A tyrosine set in a loop between acidic residues and a glycine is the most distinctive residue of this site, which also takes in neighbouring helices. The target is a Roadblock/LAMTOR2 domain-containing protein from Labilithrix, possibly just one domain of it, and the binder is a nanobody. All structures and binding outcomes here come from computation, not experiment.

Target sequence: MQERRKQRSGSRDEALRLLLESVLRRSEASSIAVVDEYGLVVGGAGDEHELDILGAVAEPAASGPMSEACEQLTNGTDVLSRAVSTAHGTMFLAALGERVPRMHEAARGIERIFAMTG

Starting nanobody: QVQLVESGGGLVQAGGSLRLSCAASGSIYGINRMGWYRQAPGKQRELVAVINSKGKTKYADSVEGRSTISSDNAKNTVYLQLSSLKPEDTAVYYCNANVFYADPSRGVGNYWGQGTQVTVSS

Structure prediction before any mutation:
């Protein structure tokens, strides 16, 4: 019964996982993540190591020029990052790659997922 | 390889305080984020506090107002001060760190400590 309450939080996690997998599948990107303002990856699809990289670079990539050290973390691969305002604070939808089709729609999906909680 | 060395756990009376320390060692350039999680018997591991490279902090509701996380980036060390301790704070406390490797081609790594027991007697 305690597991059902954690699975309601896990239900948000499942919705986020499904969204990110769908977005990644249609993208020219190897990994995609939602990262909070503390650098924690709250959801992701793709390579686990790349998700750790996205955790480190998502906010800088959305906020302006990245440092040389941050650019070296991506080994020259493009980072796409967009801030998403949610009920749980600012999140960053970030991908390691060249193109994420309909990124605005994905961001709205993330907003709705984080609004689902009680 | 990176290692996390935890210290500061132990037995304390309710109302007391403890300071936990976690030092990251190895070939690292710096810390992206570090934090503390805890796991009580029969419960899932839960976040206690996290601090990122910009000094932003997040606390679990259960310890907000009774805890302070801080870092010494020159030593790659994070501290968690717990005060007004309650029996329900009894748990194994685990350090977690997301680190930048000194060799930038390696990127980042994510590591866990082995845990330190905190026991709060009533």
């Amino acid at each position: 019964m305690q597991e059902r309450r954690k699975q309601r939080s896990g239900s948000r996690d499942e919705a986020l996982r499904l969204l990110l997998e769908s977005v990644l599948r249609r993208s020219e990107a190897s990994s995609i993540a939602v990262v909070d303002e503390y650098g924690l990856v709250v959801g992701g699809a793709g390579d686990e190591h790349e998700l750790d990289i996205l955790g480190a670079v998502a906010e800088p990539a959305a906020s302006g020029p990245m440092s040389e050290a941050c650019e070296q973390l991506t080994n020259g691969t493009d980072v796409l990052s967009r801030a998403v305002s949610t009920a749980h604070g600012t999140m960053f939808l970030a991908a390691l790659g060249e193109r994420v089709p309909r990124m605005h729609e994905a961001a709205r999906g993330i907003e709705r997922i984080f609004a689902m909680t009680g | 390889q990176v290692q996390l060395v935890e210290s500061g756990g132990g037995l304390v009376q309710a109302g007391g305080s403890l300071r936990l320390s976690c030092a990251a060692s190895g070939s690292i350039y710096g810390i992206n984020r570090m934090g503390w999680y805890r796991q009580a018997p029969g419960k899932q591991r839960e976040l206690v506090a996290v601090i990122n490279s910009k000094g932003k902090t997040k606390y679990a509701d259960s310890v907000e107002g009774r805890s302070t996380i801080s870092s010494d980036n020159a030593k790659n060390t994070v501290y968690l001060q717990l005060s007004s301790l309650k029996p329900e704070d009894t748990a194994v406390y685990y350090c977690n760190a997301n680190v930048f490797y000194a060799d930038p081609s390696r990127g980042v790594g994510n590591y866990w400590g082995q845990g330190t027991q905190v026991t709060v007697s009533s």

Numbering runs sequentially along each chain, without an antibody scheme. At the start, the binder's CDR2 gathers around that tyrosine, target Y38, CDR1 meets target G39, L40 and A56, and CDR3 lies against the helices. Each design is built on the reference, the best sequence so far, and compared with it.

Predicted binding after K56F is much weaker. In the reference, this CDR2 lysine packs against target Y38 and forms a salt bridge with target E59. Phenylalanine cannot pair with a carboxylate, which may be why the variant finds no reliable binding position.

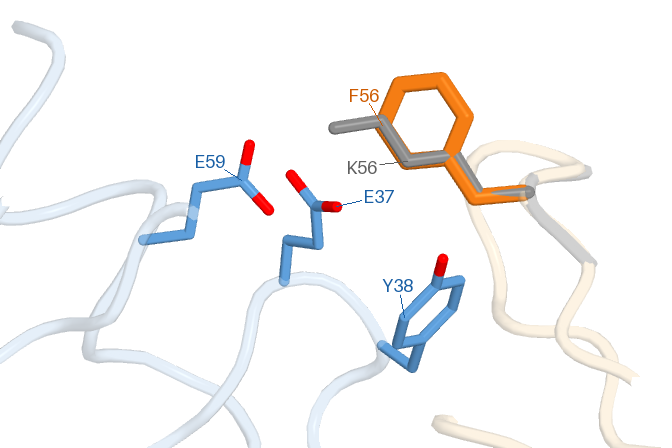
K56F laid onto the reference pose near target E37, Y38 and E59, with the old side chain gray, the new one orange and target residues blue. These views use one predicted model apiece and draw its polar contacts as dashes; the text goes by what most predictions agree on, which may be fewer bonds.

The T57A/K58G/N110K variant is predicted to perform far worse than the reference. In CDR2, T57 grazes target Y38 and K58 packs against it, while N110 in CDR3 brushes target D52. The variant has no dependable pose. Losing the long K58 side chain is a plausible cause, but the three substitutions cannot be separated.

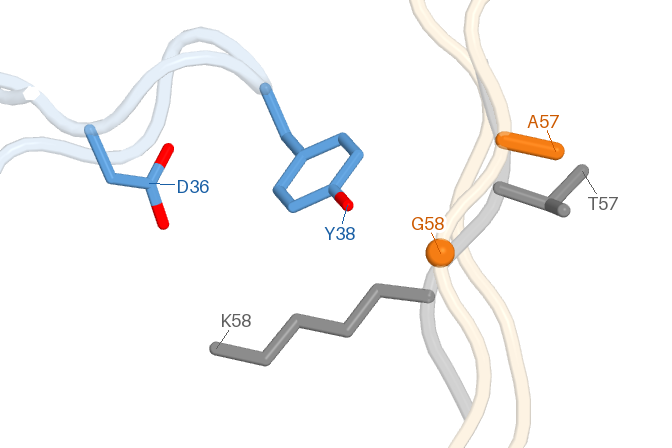
K58G and T57A beside target D36 and Y38.

Introducing R33K is expected to lower binding sharply. This CDR1 arginine donates a hydrogen bond to the backbone of target G39 and rests on target L40. Lysine keeps the charge, yet the complex becomes uncertain, suggesting that arginine's reach or flat guanidinium group matters more than charge alone.

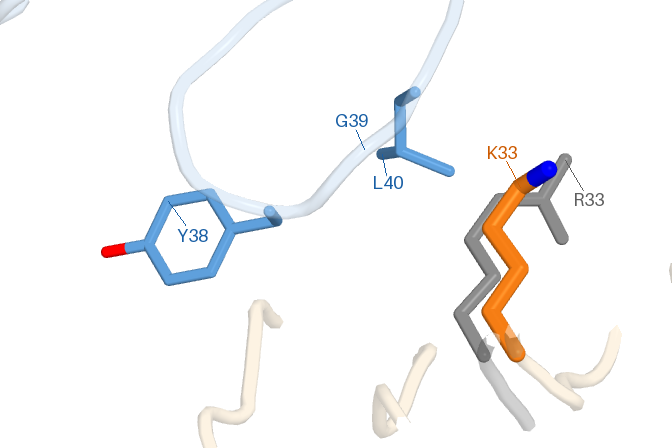
R33K beside target Y38, G39 and L40.

Modelled binding after N32L/K56H/F100R is much weaker, with no clear placement. Binder N32 and F100 both sit on target A56 in the reference, and F100 also reaches target L73. The design puts a charge against that nonpolar patch and removes the lysine 56 salt bridge, and either could be costly.

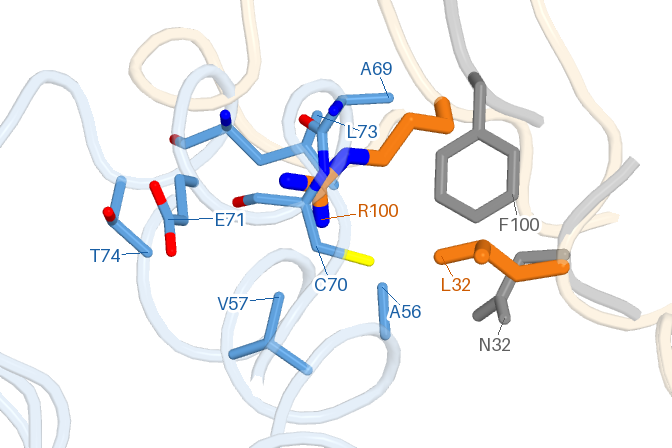
F100R and N32L laid onto the reference pose near target A56, A69, C70 and L73.

The R33F variant is computed to perform on par with the reference and is not kept. Phenylalanine gives up the hydrogen bond but packs on both target G39 and L40. Taken with the lysine result, this suggests that the spot suits a broad, flat group and can do without a positive charge.

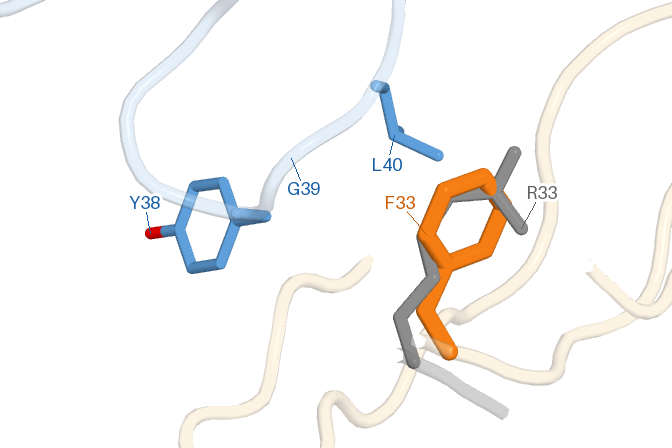
R33F beside target Y38, G39 and L40.

Introducing A102D is predicted to raise binding. Neither alanine nor aspartate at this CDR3 position touches the target consistently, so the contacts do not explain the gain. This design becomes the reference.

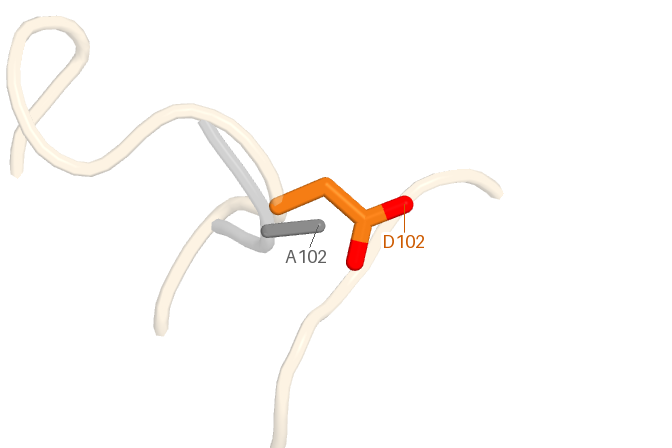
A102D, with no target residue close enough to be drawn.

Expected binding after N52G/P104L/S105R is far weaker, and the nanobody's position is unresolved. In the reference, binder N52 skims target E37 and Y38, P104 packs on target Q72, and S105 lightly meets target Q72 and N75. Adding glycine and removing proline could loosen both CDR2 and CDR3, though no single substitution can be blamed.

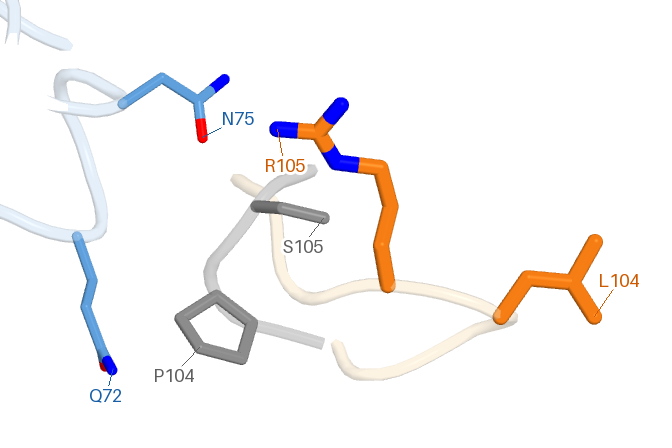
S105R and P104L laid onto the reference pose near target Q72 and N75.

The R33A/F100M/V108G variant does far worse than the reference in the prediction. It strips away the side chain covering target G39 and L40, replaces the ring on target A56 and L73 with a flexible chain, and removes the valine lying against target D52, I53 and L73. So much lost packing probably explains why no convincing complex emerges.

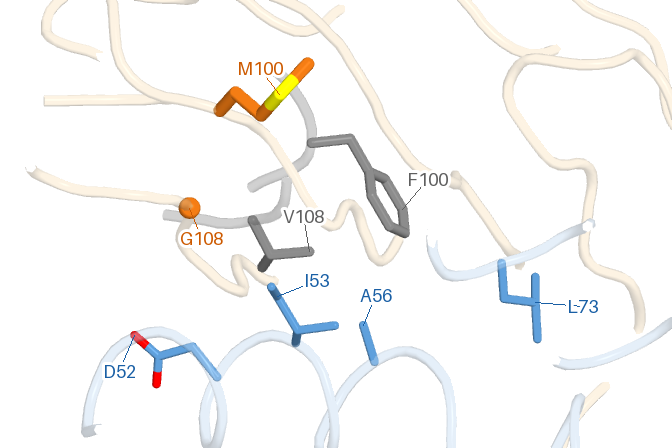
V108G and F100M beside target D52, I53, A56 and L73.

Introducing K56R/K58R/Y101L should, by computation, lower binding greatly. Both binder lysines flank target Y38 in the reference, and K58 also forms a salt bridge with target D36, while Y101 makes no lasting contact. The variant cannot be placed with confidence. Arginine retains the charge, but its wider tip may fit poorly around the tyrosine.

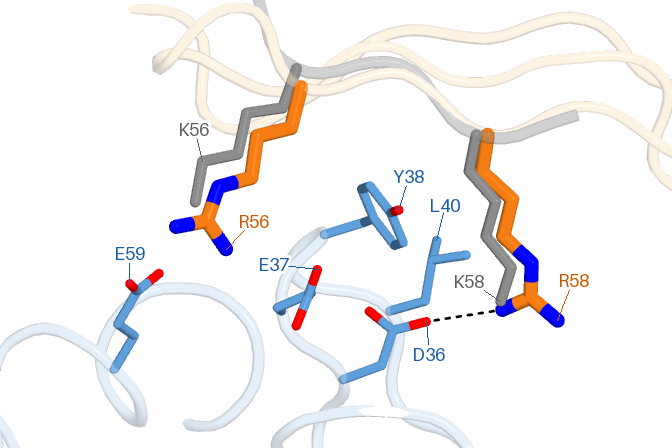
K58R and K56R beside target D36, E37, Y38, L40 and E59.

Predicted binding after Y29F is weaker. The substitution removes only a hydroxyl from CDR1, and neither ring holds a steady contact with the target, so the contacts leave this loss unexplained.

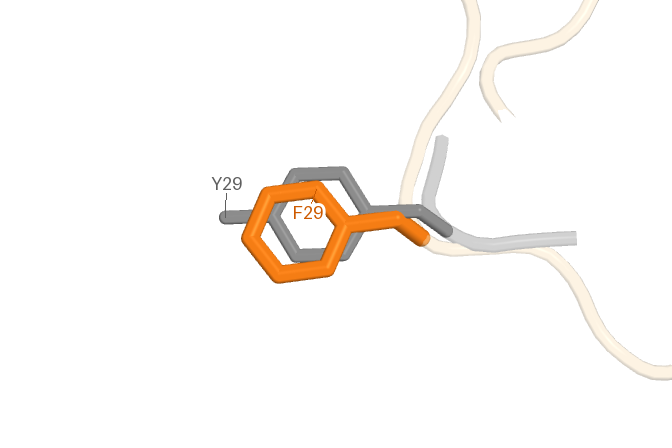
Y29F, with no target residue near enough to be drawn.

The V108I variant is modelled as performing worse than the reference. Isoleucine packs on target D52, I53 and L73 just as valine does, but the backbone hydrogen bond from binder R106 to target H49 disappears. In this setting, the extra carbon may nudge CDR3 out of place.

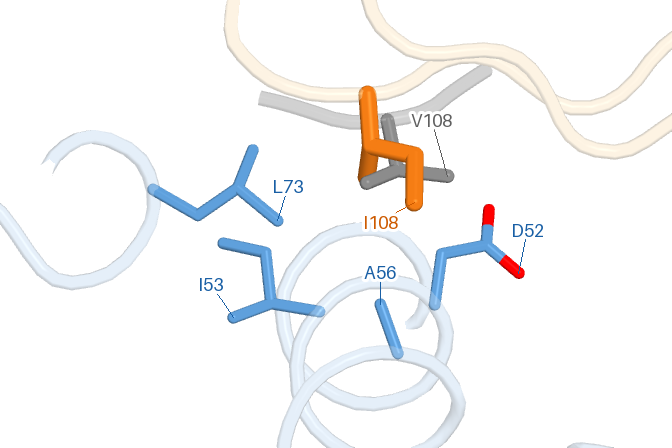
V108I beside target D52, I53, A56 and L73.

Introducing V108A is expected to lower binding steeply, leaving no trustworthy pose. Alanine is probably too short to fill the space that valine occupies between target D52, I53 and L73. The earlier design with glycine here fits that reading.

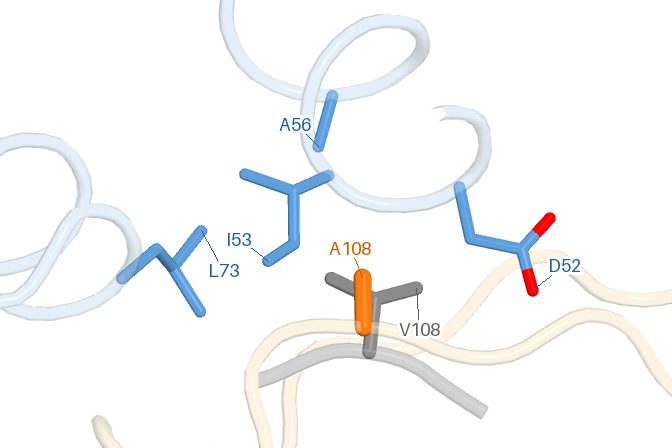
V108A beside target D52, I53, A56 and L73.

Computed binding after N52D is much weaker, and the placement is again uncertain. The binder's asparagine only brushes target E37 and Y38, but aspartate brings a negative charge up to an acidic loop. Repulsion is a likely explanation, since the two side chains are nearly the same shape.

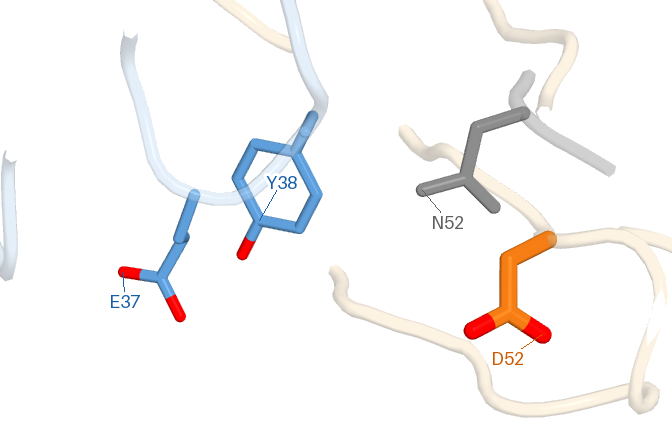
N52D beside target E37 and Y38.

The N32R/P104R/S105R variant is predicted to perform far worse than the reference. Bulky arginines replace the compact residues facing target A56, Q72 and N75, and no settled pose results. Crowding is plausible despite the site's many acidic residues, although the individual effects are unknown.

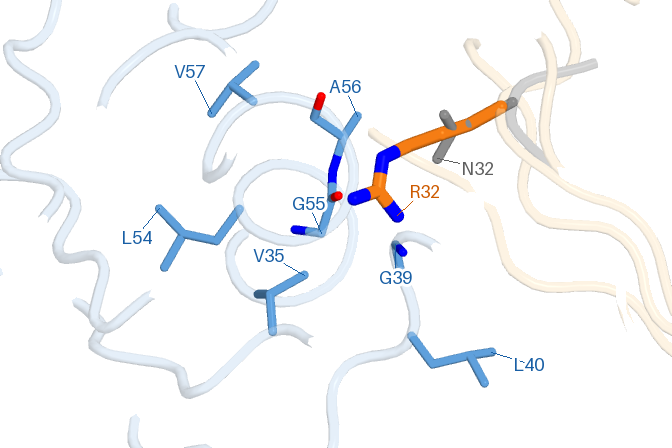
N32R laid onto the reference pose near target G39, L40, G55 and A56.

Introducing N52T/N98L/V108I is predicted to raise binding substantially. Binder T52 packs on target Y38, and L98 in CDR3 packs on target D52, where the two asparagines made only glancing contact. Binder I108 now packs on target L73 alone. The pose shifts: binder F100 gains target A69, and binder N110 forms a hydrogen bond with target D52, while the bonds from binder R33 to target G39 and from binder R106 to target H49 are lost.

Closer packing seems to outweigh those losses. Since V108I alone is unfavorable, the gain presumably comes from the other substitutions or from the combination. All three pass into the new reference.

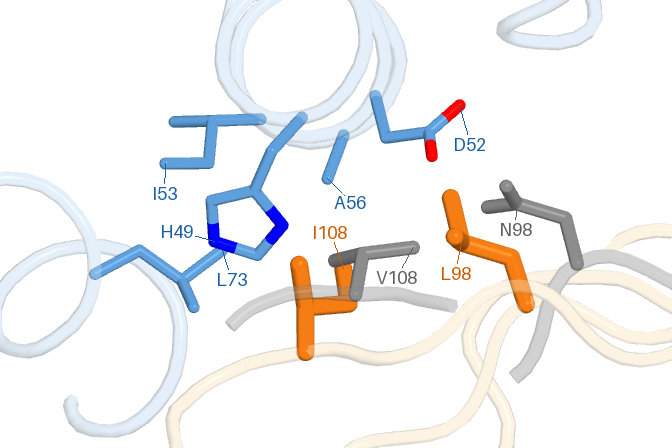
V108I and N98L beside target H49, D52, I53, A56 and L73.

Modelled binding after T57S is about the same. Threonine and serine both merely graze target Y38, so the lost methyl group appears to matter little. The reference keeps its threonine.

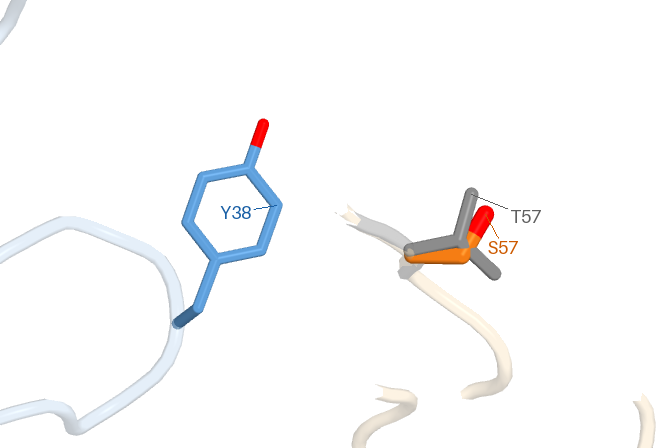
T57S beside target Y38.

The Y101L variant is computed to perform better than the reference. Neither side chain makes steady contact with the target, but the neighbouring binder residues L98 and F100 gain packing on target A56. Binder R33 recovers its hydrogen bond to target G39, while binder V50 loses contact with target L40. The effect is probably indirect, through the way CDR3 settles. The substitution is kept, and its benefit here points toward the arginines as the problem in K56R/K58R/Y101L, though the background differs.

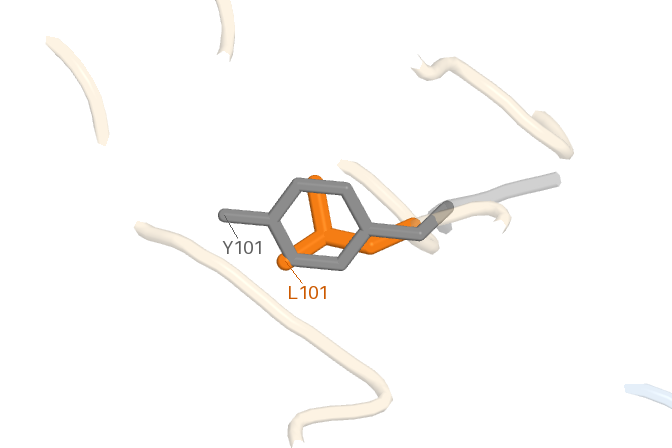
Y101L, with no target residue within drawing range.

This last design, N52T/N98L/Y101L/A102D/V108I, is the best overall. It is predicted to bind far better than the starting nanobody, with a confidently modelled interface.

Final sequence: QVQLVESGGGLVQAGGSLRLSCAASGSIYGINRMGWYRQAPGKQRELVAVITSKGKTKYADSVEGRSTISSDNAKNTVYLQLSSLKPEDTAVYYCNALVFLDDPSRGIGNYWGQGTQVTVSS

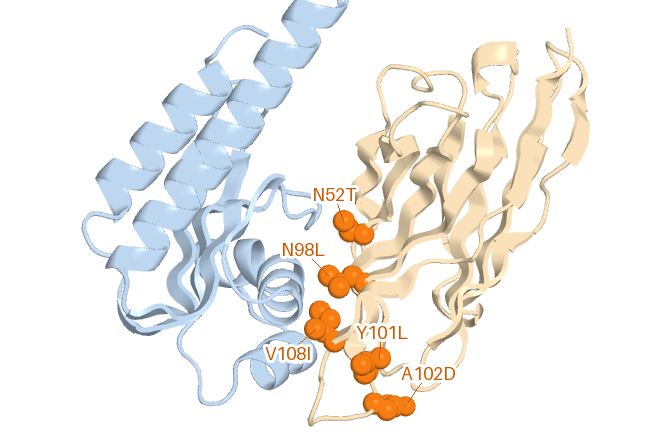
The final complex, with the target pale blue, the binder pale orange and the side chains that differ from the start as orange spheres.

At the target's acidic loop, the predictions favor surrounding Y38 with binder V50, T52, K56 and K58. In the final model, binder K54, K56 and K58 form salt bridges with target E59, E37 and D36, respectively. Binder position 52 does best small and neutral, and position 33 suits a flat group, arginine or phenylalanine, over target G39 and L40.

On the helices, the predictions favor hydrophobic side chains: binder L98 on target D52 and A56, F100 across target A56, A69, C70 and L73, and a branched residue at 108 against target I53 and L73, with isoleucine favored only alongside T52 and L98. Binder Y29 and N32 add packing, while N110 and the R106 backbone hydrogen-bond to target D52 and H49. Leucine at binder position 101 and aspartate at 102 help without steady contact.

The predictions argue against an acid at binder position 52, lysine at 33, phenylalanine at 29 or 56, and shrinking residue 108. Less certainly, since these come only in combination, they disfavor arginines facing the helices or replacing the lysines beside target Y38.